# Shaping a minibinder against an SH3b domain

The target is an SH3b domain-containing protein from the SAR116 cluster. Its binding site combines exposed strands with neighbouring loops, and mixes aromatic, acidic and basic side chains.

Target sequence: MPISTATAQEAKLSVRGSGHPIPRFVTIKFEKANLRAGPGSEYPVLWQYRRLGLPVLVDAEFGVWRKVVDHEGTSGWMRGSLLGLKRNAFVTKGVIKIRAQDNQEARVIAVAERGALLDLETCPKQWCRVAHGDITGWVPRHSIWGIMDGEVIN

The starting minibinder has 91 residues: QEEEEVDENDPNVSVVPAGASDEEAEKLIEKFLKKAKKAANAGKKVKLRLVLSKDHKKLVDKLAFKNKAKAIQFRKKGGGRVVLRVEFDRN

Predicted complex (target, then binder):
């Protein structure tokens, strides 16, 4: 019985270390989170993040440590226990319109300021569905931090 | 811990005087945070620093949270003082 070697092999090759893909977006899940110069408690703290829910990109792992990059290109090492798999969208470019459908002609249902954190629900193509409180709507993919180029979230 | 030399005459350096009361320190720390937030919102890449007593680090924690700072950093200055730097997201 032939097993699809491409499918099984792709699954094995896409999972390394912690069992999660690299690179991947994660979120900071504590109100205070140290960013260190290296992967260990002995390395100096470069910054302490104060933004619960901030999305960061993991691009390397070493033991329990994750190398992360934020939306401004600041990078360093964080203990993996400070990070969660929840997906958030962070508004990086001006004031953005949240629309009822995934197109530029759709009715504007809300406005999000630069620096807003939204739940990231789906990104099937060039628009992402986001939520905050009772508001659910669509924003352009390129207007947010929290989704990788070419990544599909259904 | 790294130590940092600062020129207290630098217009980008603010100082909470030695011996400042908690009330005086709170006012000066909040003034500094608002200045840094305004600079970030204007897109300026100036590196603002505040020299203060290490005894006021918890007050900085409170005020940085209140003012929604993205990140903070303390470095030693010596003599029981620290140098605060802060990052804000542009709003």

Every structure and effect described here is computed rather than measured. Each trial makes one substitution in the parent sequence, the best binder so far, and only a substitution that ranks better is carried forward.

## The fourth strand and nearby loops

Binder E87, on strand 4, rests against target W47 and near the similarly charged target E72. What does reversing its charge with E87K do? The variant ranks far better and becomes the parent sequence. K87 still lies against W47, and in this background a long, positive side chain probably suits the acidic surroundings better.

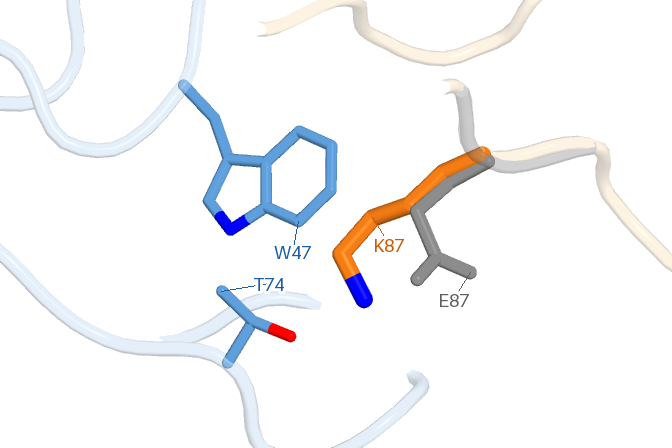
E87K beside target W47 and T74, with the old side chain in gray, the new one in orange and target residues in blue. Dashes in these pictures mark polar contacts in a single prediction; the text counts only contacts that most of the models share.

In the binder's tail, R90 touches target R114, one positive charge against another. How does R90K fare? It ranks about the same, so arginine stays. Lysine keeps both the contact and the like-charge pairing, which may be why little changes.

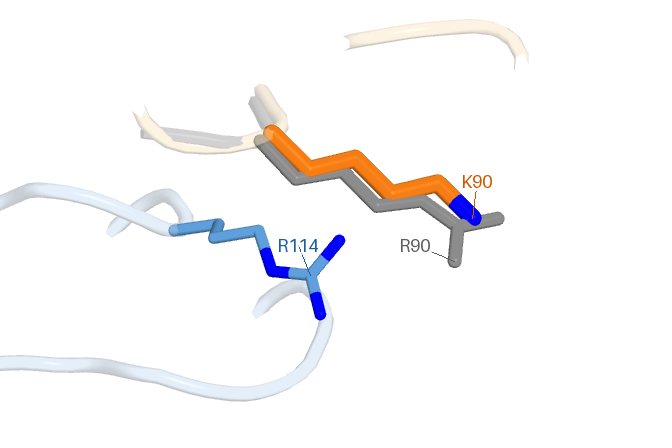
R90K beside target R114.

Binder loop residue A69 only grazes target R50 and R51. What happens when A69E brings an acid toward these arginines? The design ranks far worse, and the prediction cannot place the binder reliably. The loop may need a small side chain here, but there are no dependable contacts to confirm that.

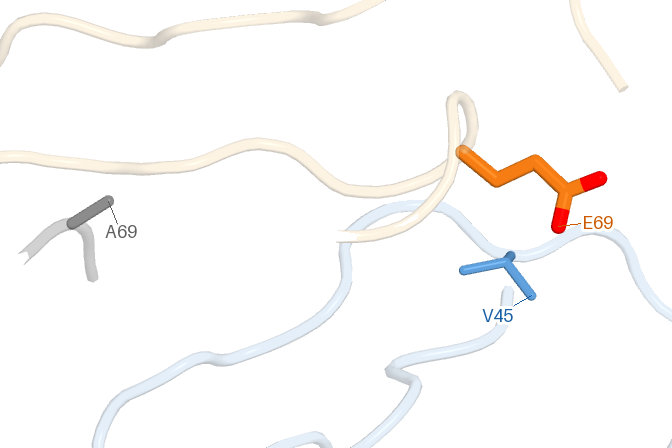
A69E laid onto the parent's pose, with target V45.

Back on strand 4, binder K87 leans on target W47. Does the hydrophobic side chain introduced by K87V suit that ring? The substitution is predicted to impair binding greatly. Valine still touches W47, while binder F65 loses contact with target E31. Simply lacking a negative charge seems insufficient in this parent, where lysine's reach or positive charge may matter.

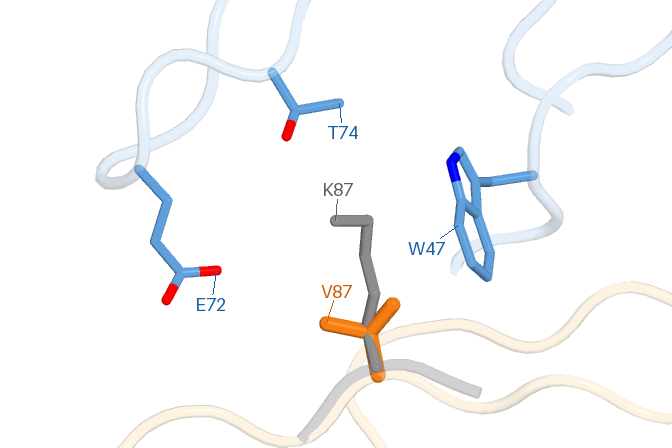
K87V with target W47, E72 and T74.

## Around target H71 and R114

Binder K70, on strand 3, pairs its backbone with target R50, touches target Y49, R51 and H71, and forms salt bridges with target D70 and E72. What follows from K70Y? The ranking hardly moves, and lysine stays. Tyrosine gives up the salt bridges and the R51 contact but keeps the backbone hydrogen bond and the packing against Y49 and H71, suggesting that those bridges are dispensable.

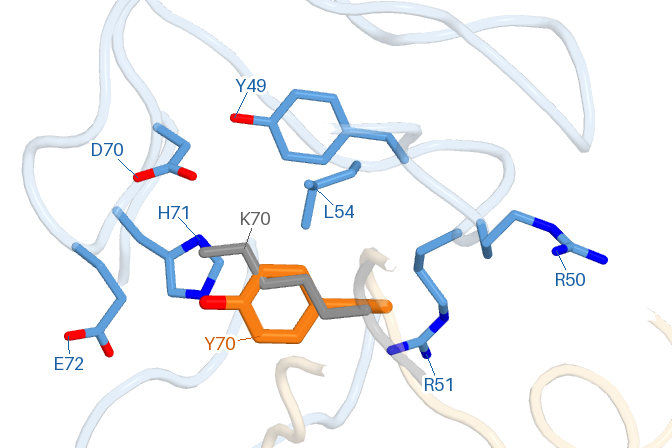
K70Y among target Y49, R50, R51, D70, H71 and E72.

Binder D89, in the tail, forms a salt bridge with target R51 and a hydrogen bond with target H71, while touching target F90 and lying near the acidic target E72. How does D89F, trading charge for a ring, compare? It ranks better and is carried forward. F89 nestles against target R51, L54, H71 and F90, although binder K70 loses its R51 contact. Covering this partly hydrophobic patch and removing an acid near E72 probably outweigh the lost polar bonds.

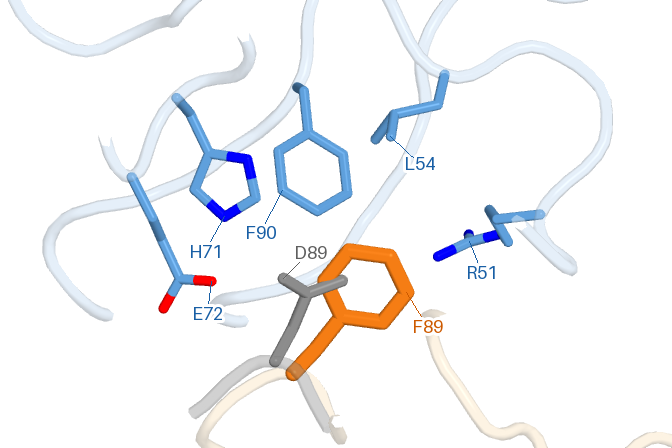
D89F among target R51, L54, H71, E72 and F90.

On helix 1, binder N41 has no consistent contact with the target. Does the longer side chain of N41K make a difference? Predicted binding is essentially unchanged, and asparagine stays. Lysine finds no lasting partner either, which fits a position at the edge of the interface.

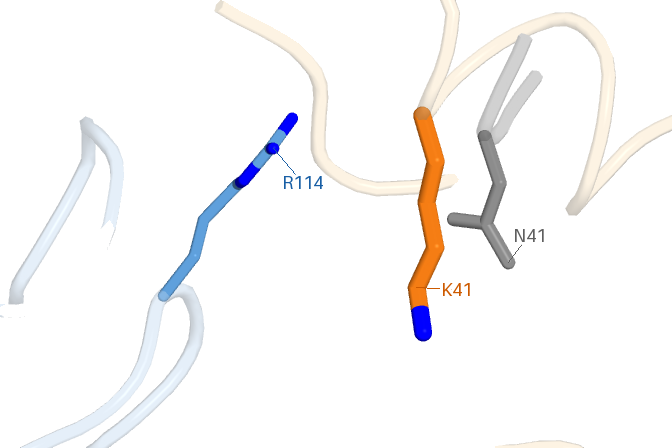
N41K with target R114.

Binder F89 sits against target R51, L54, H71 and F90. What comes of enlarging its ring with F89W? This variant ranks far worse. Tryptophan keeps H71 and F90 and reaches target G115, but leaves R51 and L54, and binder F65 parts from target E31. The larger ring probably cannot settle into the same space.

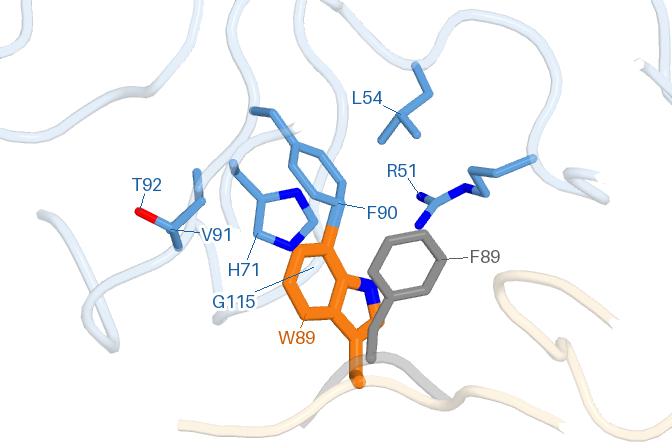
F89W with target R51, L54, H71, F90 and G115.

## The strands around target W47

Binder R75, on strand 3, only brushes target V45 and L46. Is R75I a match for these hydrophobic neighbours? It is predicted to impair binding severely, and no reliable arrangement of the complex emerges. Arginine's light contacts do not explain so large an effect.

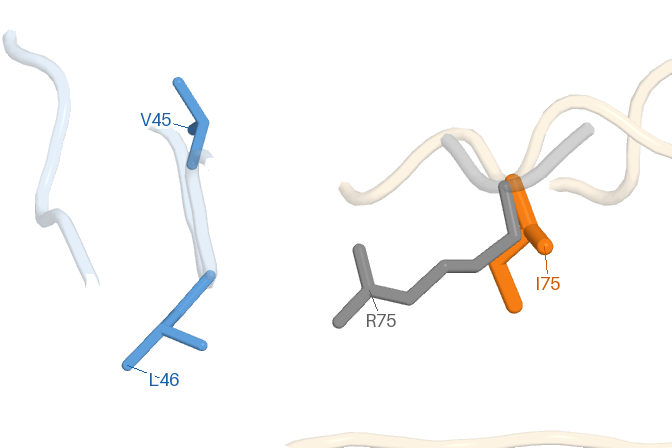
R75I laid onto the parent's pose, with target V45 and L46.

On the same strand, binder A71 lies against target W47 and Y49. What does A71L achieve by offering those rings more hydrophobic surface? The design ranks far worse. Leucine touches the same two residues, so the contacts alone give no reason. One possibility is that its bulk strains the close pairing of the binder and target strands.

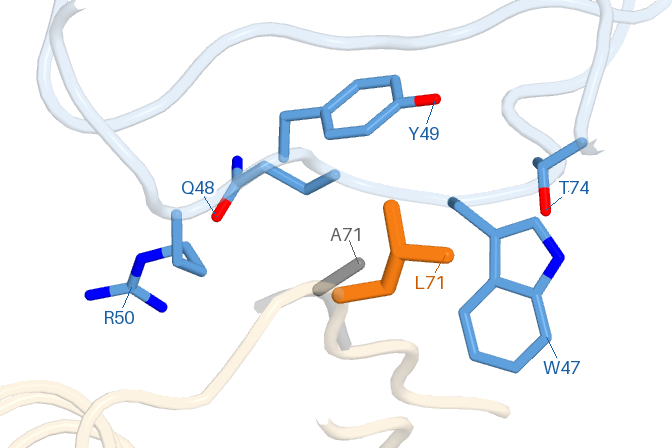
A71L with target W47, Q48, Y49, R50 and T74.

Binder R85 meets target W47 from strand 4. How does shortening it with R85V turn out? Predicted binding is greatly impaired, so arginine remains. Valine still contacts W47, but a short, branched side chain may cover the ring less well than arginine, whose flat, charged end is suited to aromatic faces.

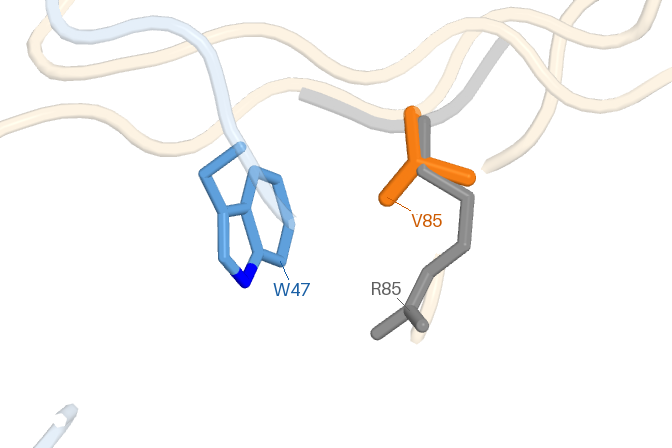
R85V beside target W47.

## The basic patch at target K32, R50 and R51

Binder F65, on helix 2, rests against target E31. What happens when F65D replaces the ring with an acid? The substitution is predicted to improve binding and joins the parent sequence. D65 forms a salt bridge with target R50, and that charge pairing is probably worth more than a ring beside a glutamate.

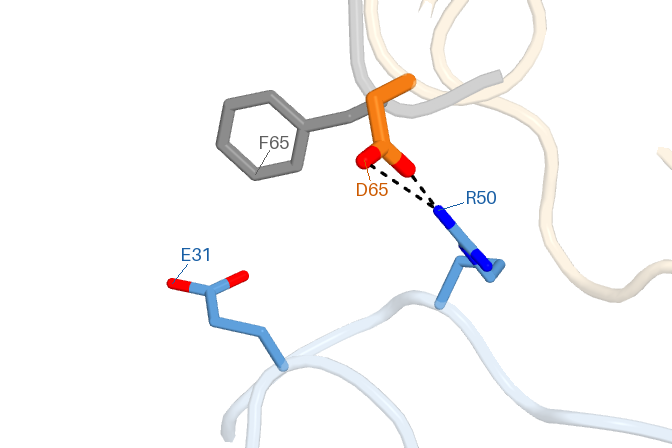
F65D with target E31 and R50.

Binder K70 still touches target Y49 and H71, pairs with the backbone of target R50, and forms salt bridges with target D70 and E72. What does the charge reversal K70D do? It ranks better and is kept. The new aspartate retains the backbone bond and exchanges lysine's other partners for packing and a salt bridge with target R51.

Contacts also shift elsewhere. Binder N41 gains a hydrogen bond to target R114, binder A64 meets target R50, and binder D65 adds a salt bridge to target K32. Binder R90 escapes the like charge of R114, while binder R75 loses a hydrogen bond to the backbone of target V45 and binder F89 leaves R51. The gain may therefore reflect a broader resettling as well as the new charge pair.

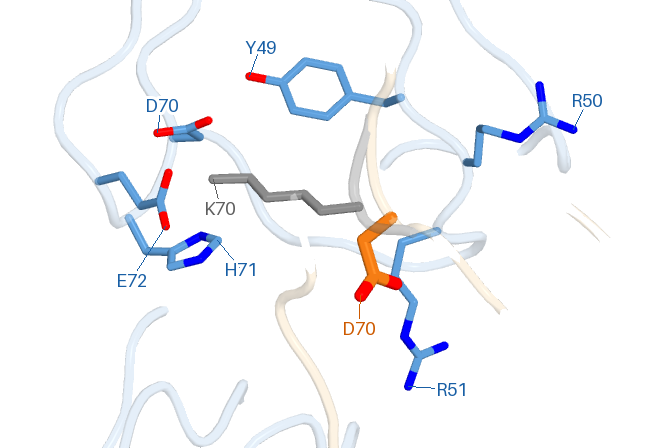
Binder K70D among target Y49, R50, R51, D70, H71 and E72.

## The binder's termini and fourth strand

In the tail, binder F88 makes a hydrogen bond to target R114 through the backbone. How does the polar substitution F88Q fare? It ranks worse and is dropped. Glutamine hydrogen-bonds to target D70 and E72 and lies against target H71 and E72, while binder K87 gains a salt bridge to target D70 and contact with target T74. However, the R114 bond disappears, and binder Q1, D65 and A71 lose target P44, K32 and W47, respectively. The local gains appear to cost fit elsewhere.

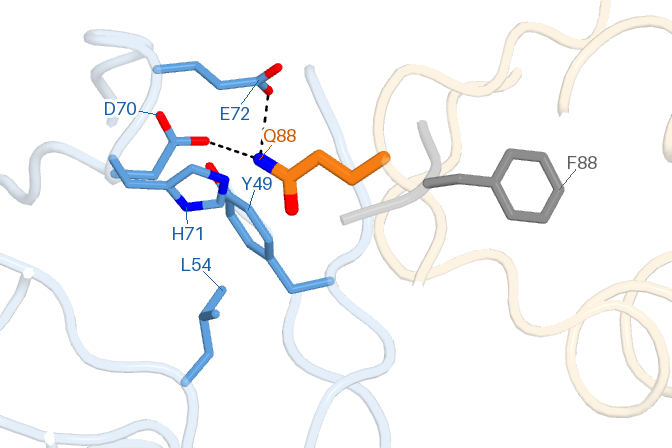
F88Q with target Y49, L54, D70, H71 and E72.

Binder K87 now touches target W47, forms a salt bridge with target E72 and hydrogen-bonds to target T74. What happens if K87E restores the starting residue? The ranking is about the same, and lysine stays. Glutamate keeps W47, loses both polar bonds and again sits near the like charge of E72. The contacts do not explain the contrast with the first trial, though the substitutions kept since then may have reduced reliance on this position.

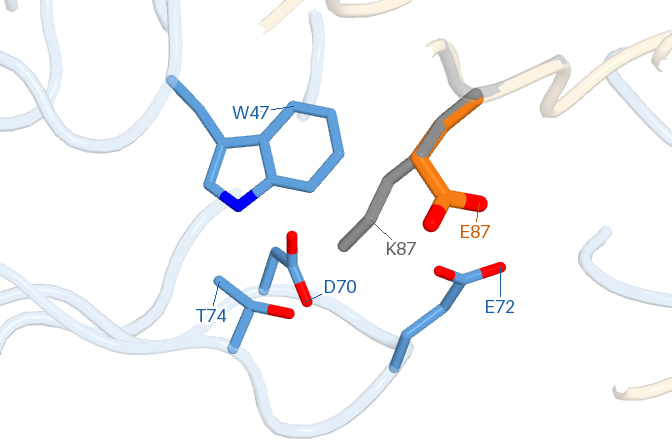
K87E with target W47, D70, E72 and T74.

In the present parent, binder F89 contacts target Y49, L54, H71, E72 and F90, and pairs its backbone with target G115. How does the flexible side chain of F89M compare? The two designs rank about level, so phenylalanine remains. Methionine preserves all these contacts except E72, suggesting that hydrophobic character and fit matter more than an aromatic ring.

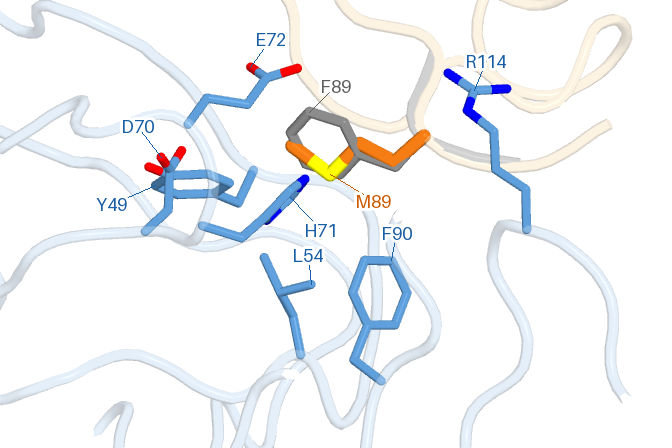
F89M among target Y49, L54, H71, E72 and F90.

At the other end of the binder, Q1 touches target P44. Does adding a charge with Q1E matter? Predicted binding barely changes, and glutamine stays. E1 has no stable target contact, but binder E2 takes over at P44, as might be expected of a flexible terminus.

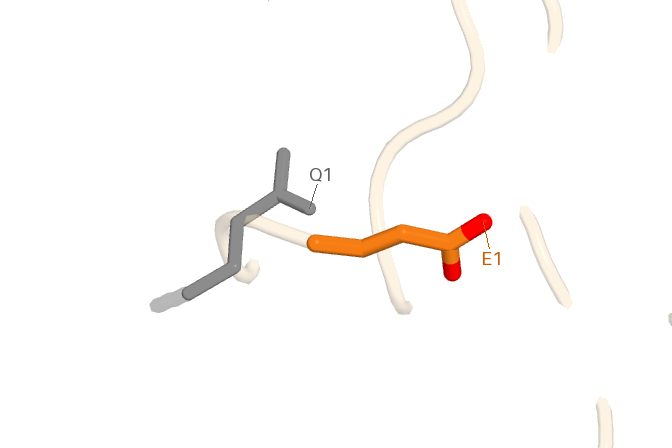
Q1E with the old binder laid onto the new pose and no target residue near enough to draw.

Binder K87 retains its contacts with target W47, E72 and T74. What does the short, neutral side chain of K87N do here? It leaves the ranking much as it is, and the parent sequence stands. Asparagine keeps only W47, again suggesting that lysine's polar bonds are dispensable in this background.

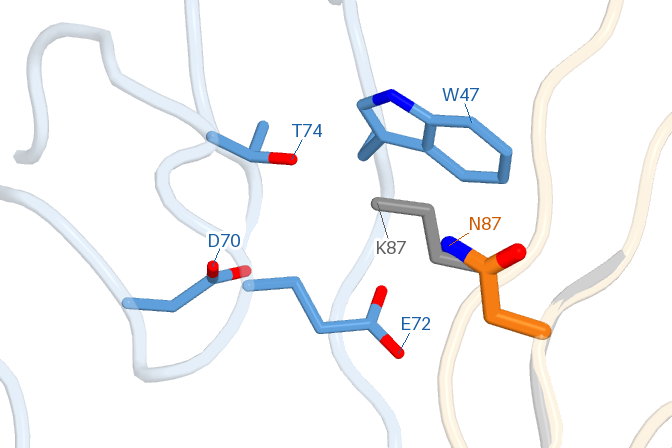
K87N with target W47, D70, E72 and T74.

## The whole interface

The best design overall is F65D+K70D+E87K+D89F, which ranks far better than the start and has a confidently predicted interface.

Its sequence: QEEEEVDENDPNVSVVPAGASDEEAEKLIEKFLKKAKKAANAGKKVKLRLVLSKDHKKLVDKLADKNKADAIQFRKKGGGRVVLRVKFFRN

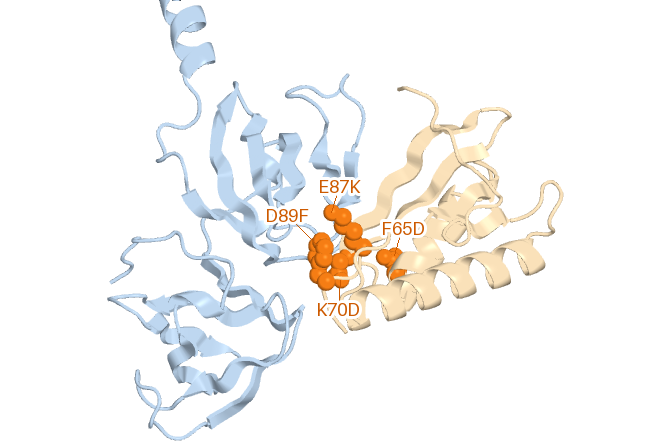
The final complex, with the target in pale blue, the binder in pale orange and side chains that differ from the start as orange spheres.

The predictions favor a binder whose third strand pairs with the target, joining the backbones of binder positions 70 and 72 to target R50 and Q48. Around target W47, they favor a small alanine at binder position 71 and a long arginine at 85. Acids at binder positions 61, 65 and 70 complement the target's basic K32, R50 and R51, while phenylalanine or methionine at binder position 89 covers target L54, H71 and F90. Lysine is the safest choice at binder position 87, although glutamate and asparagine do about as well once the other favored substitutions are present.

The predictions argue against extra bulk in the form of leucine at binder position 71 or tryptophan at 89, and against glutamate at 69 or glutamine at 88. They also disfavor replacing the binder's long, basic R75, R85 and K87 with branched hydrophobic residues, even where the neighbouring target surface is hydrophobic.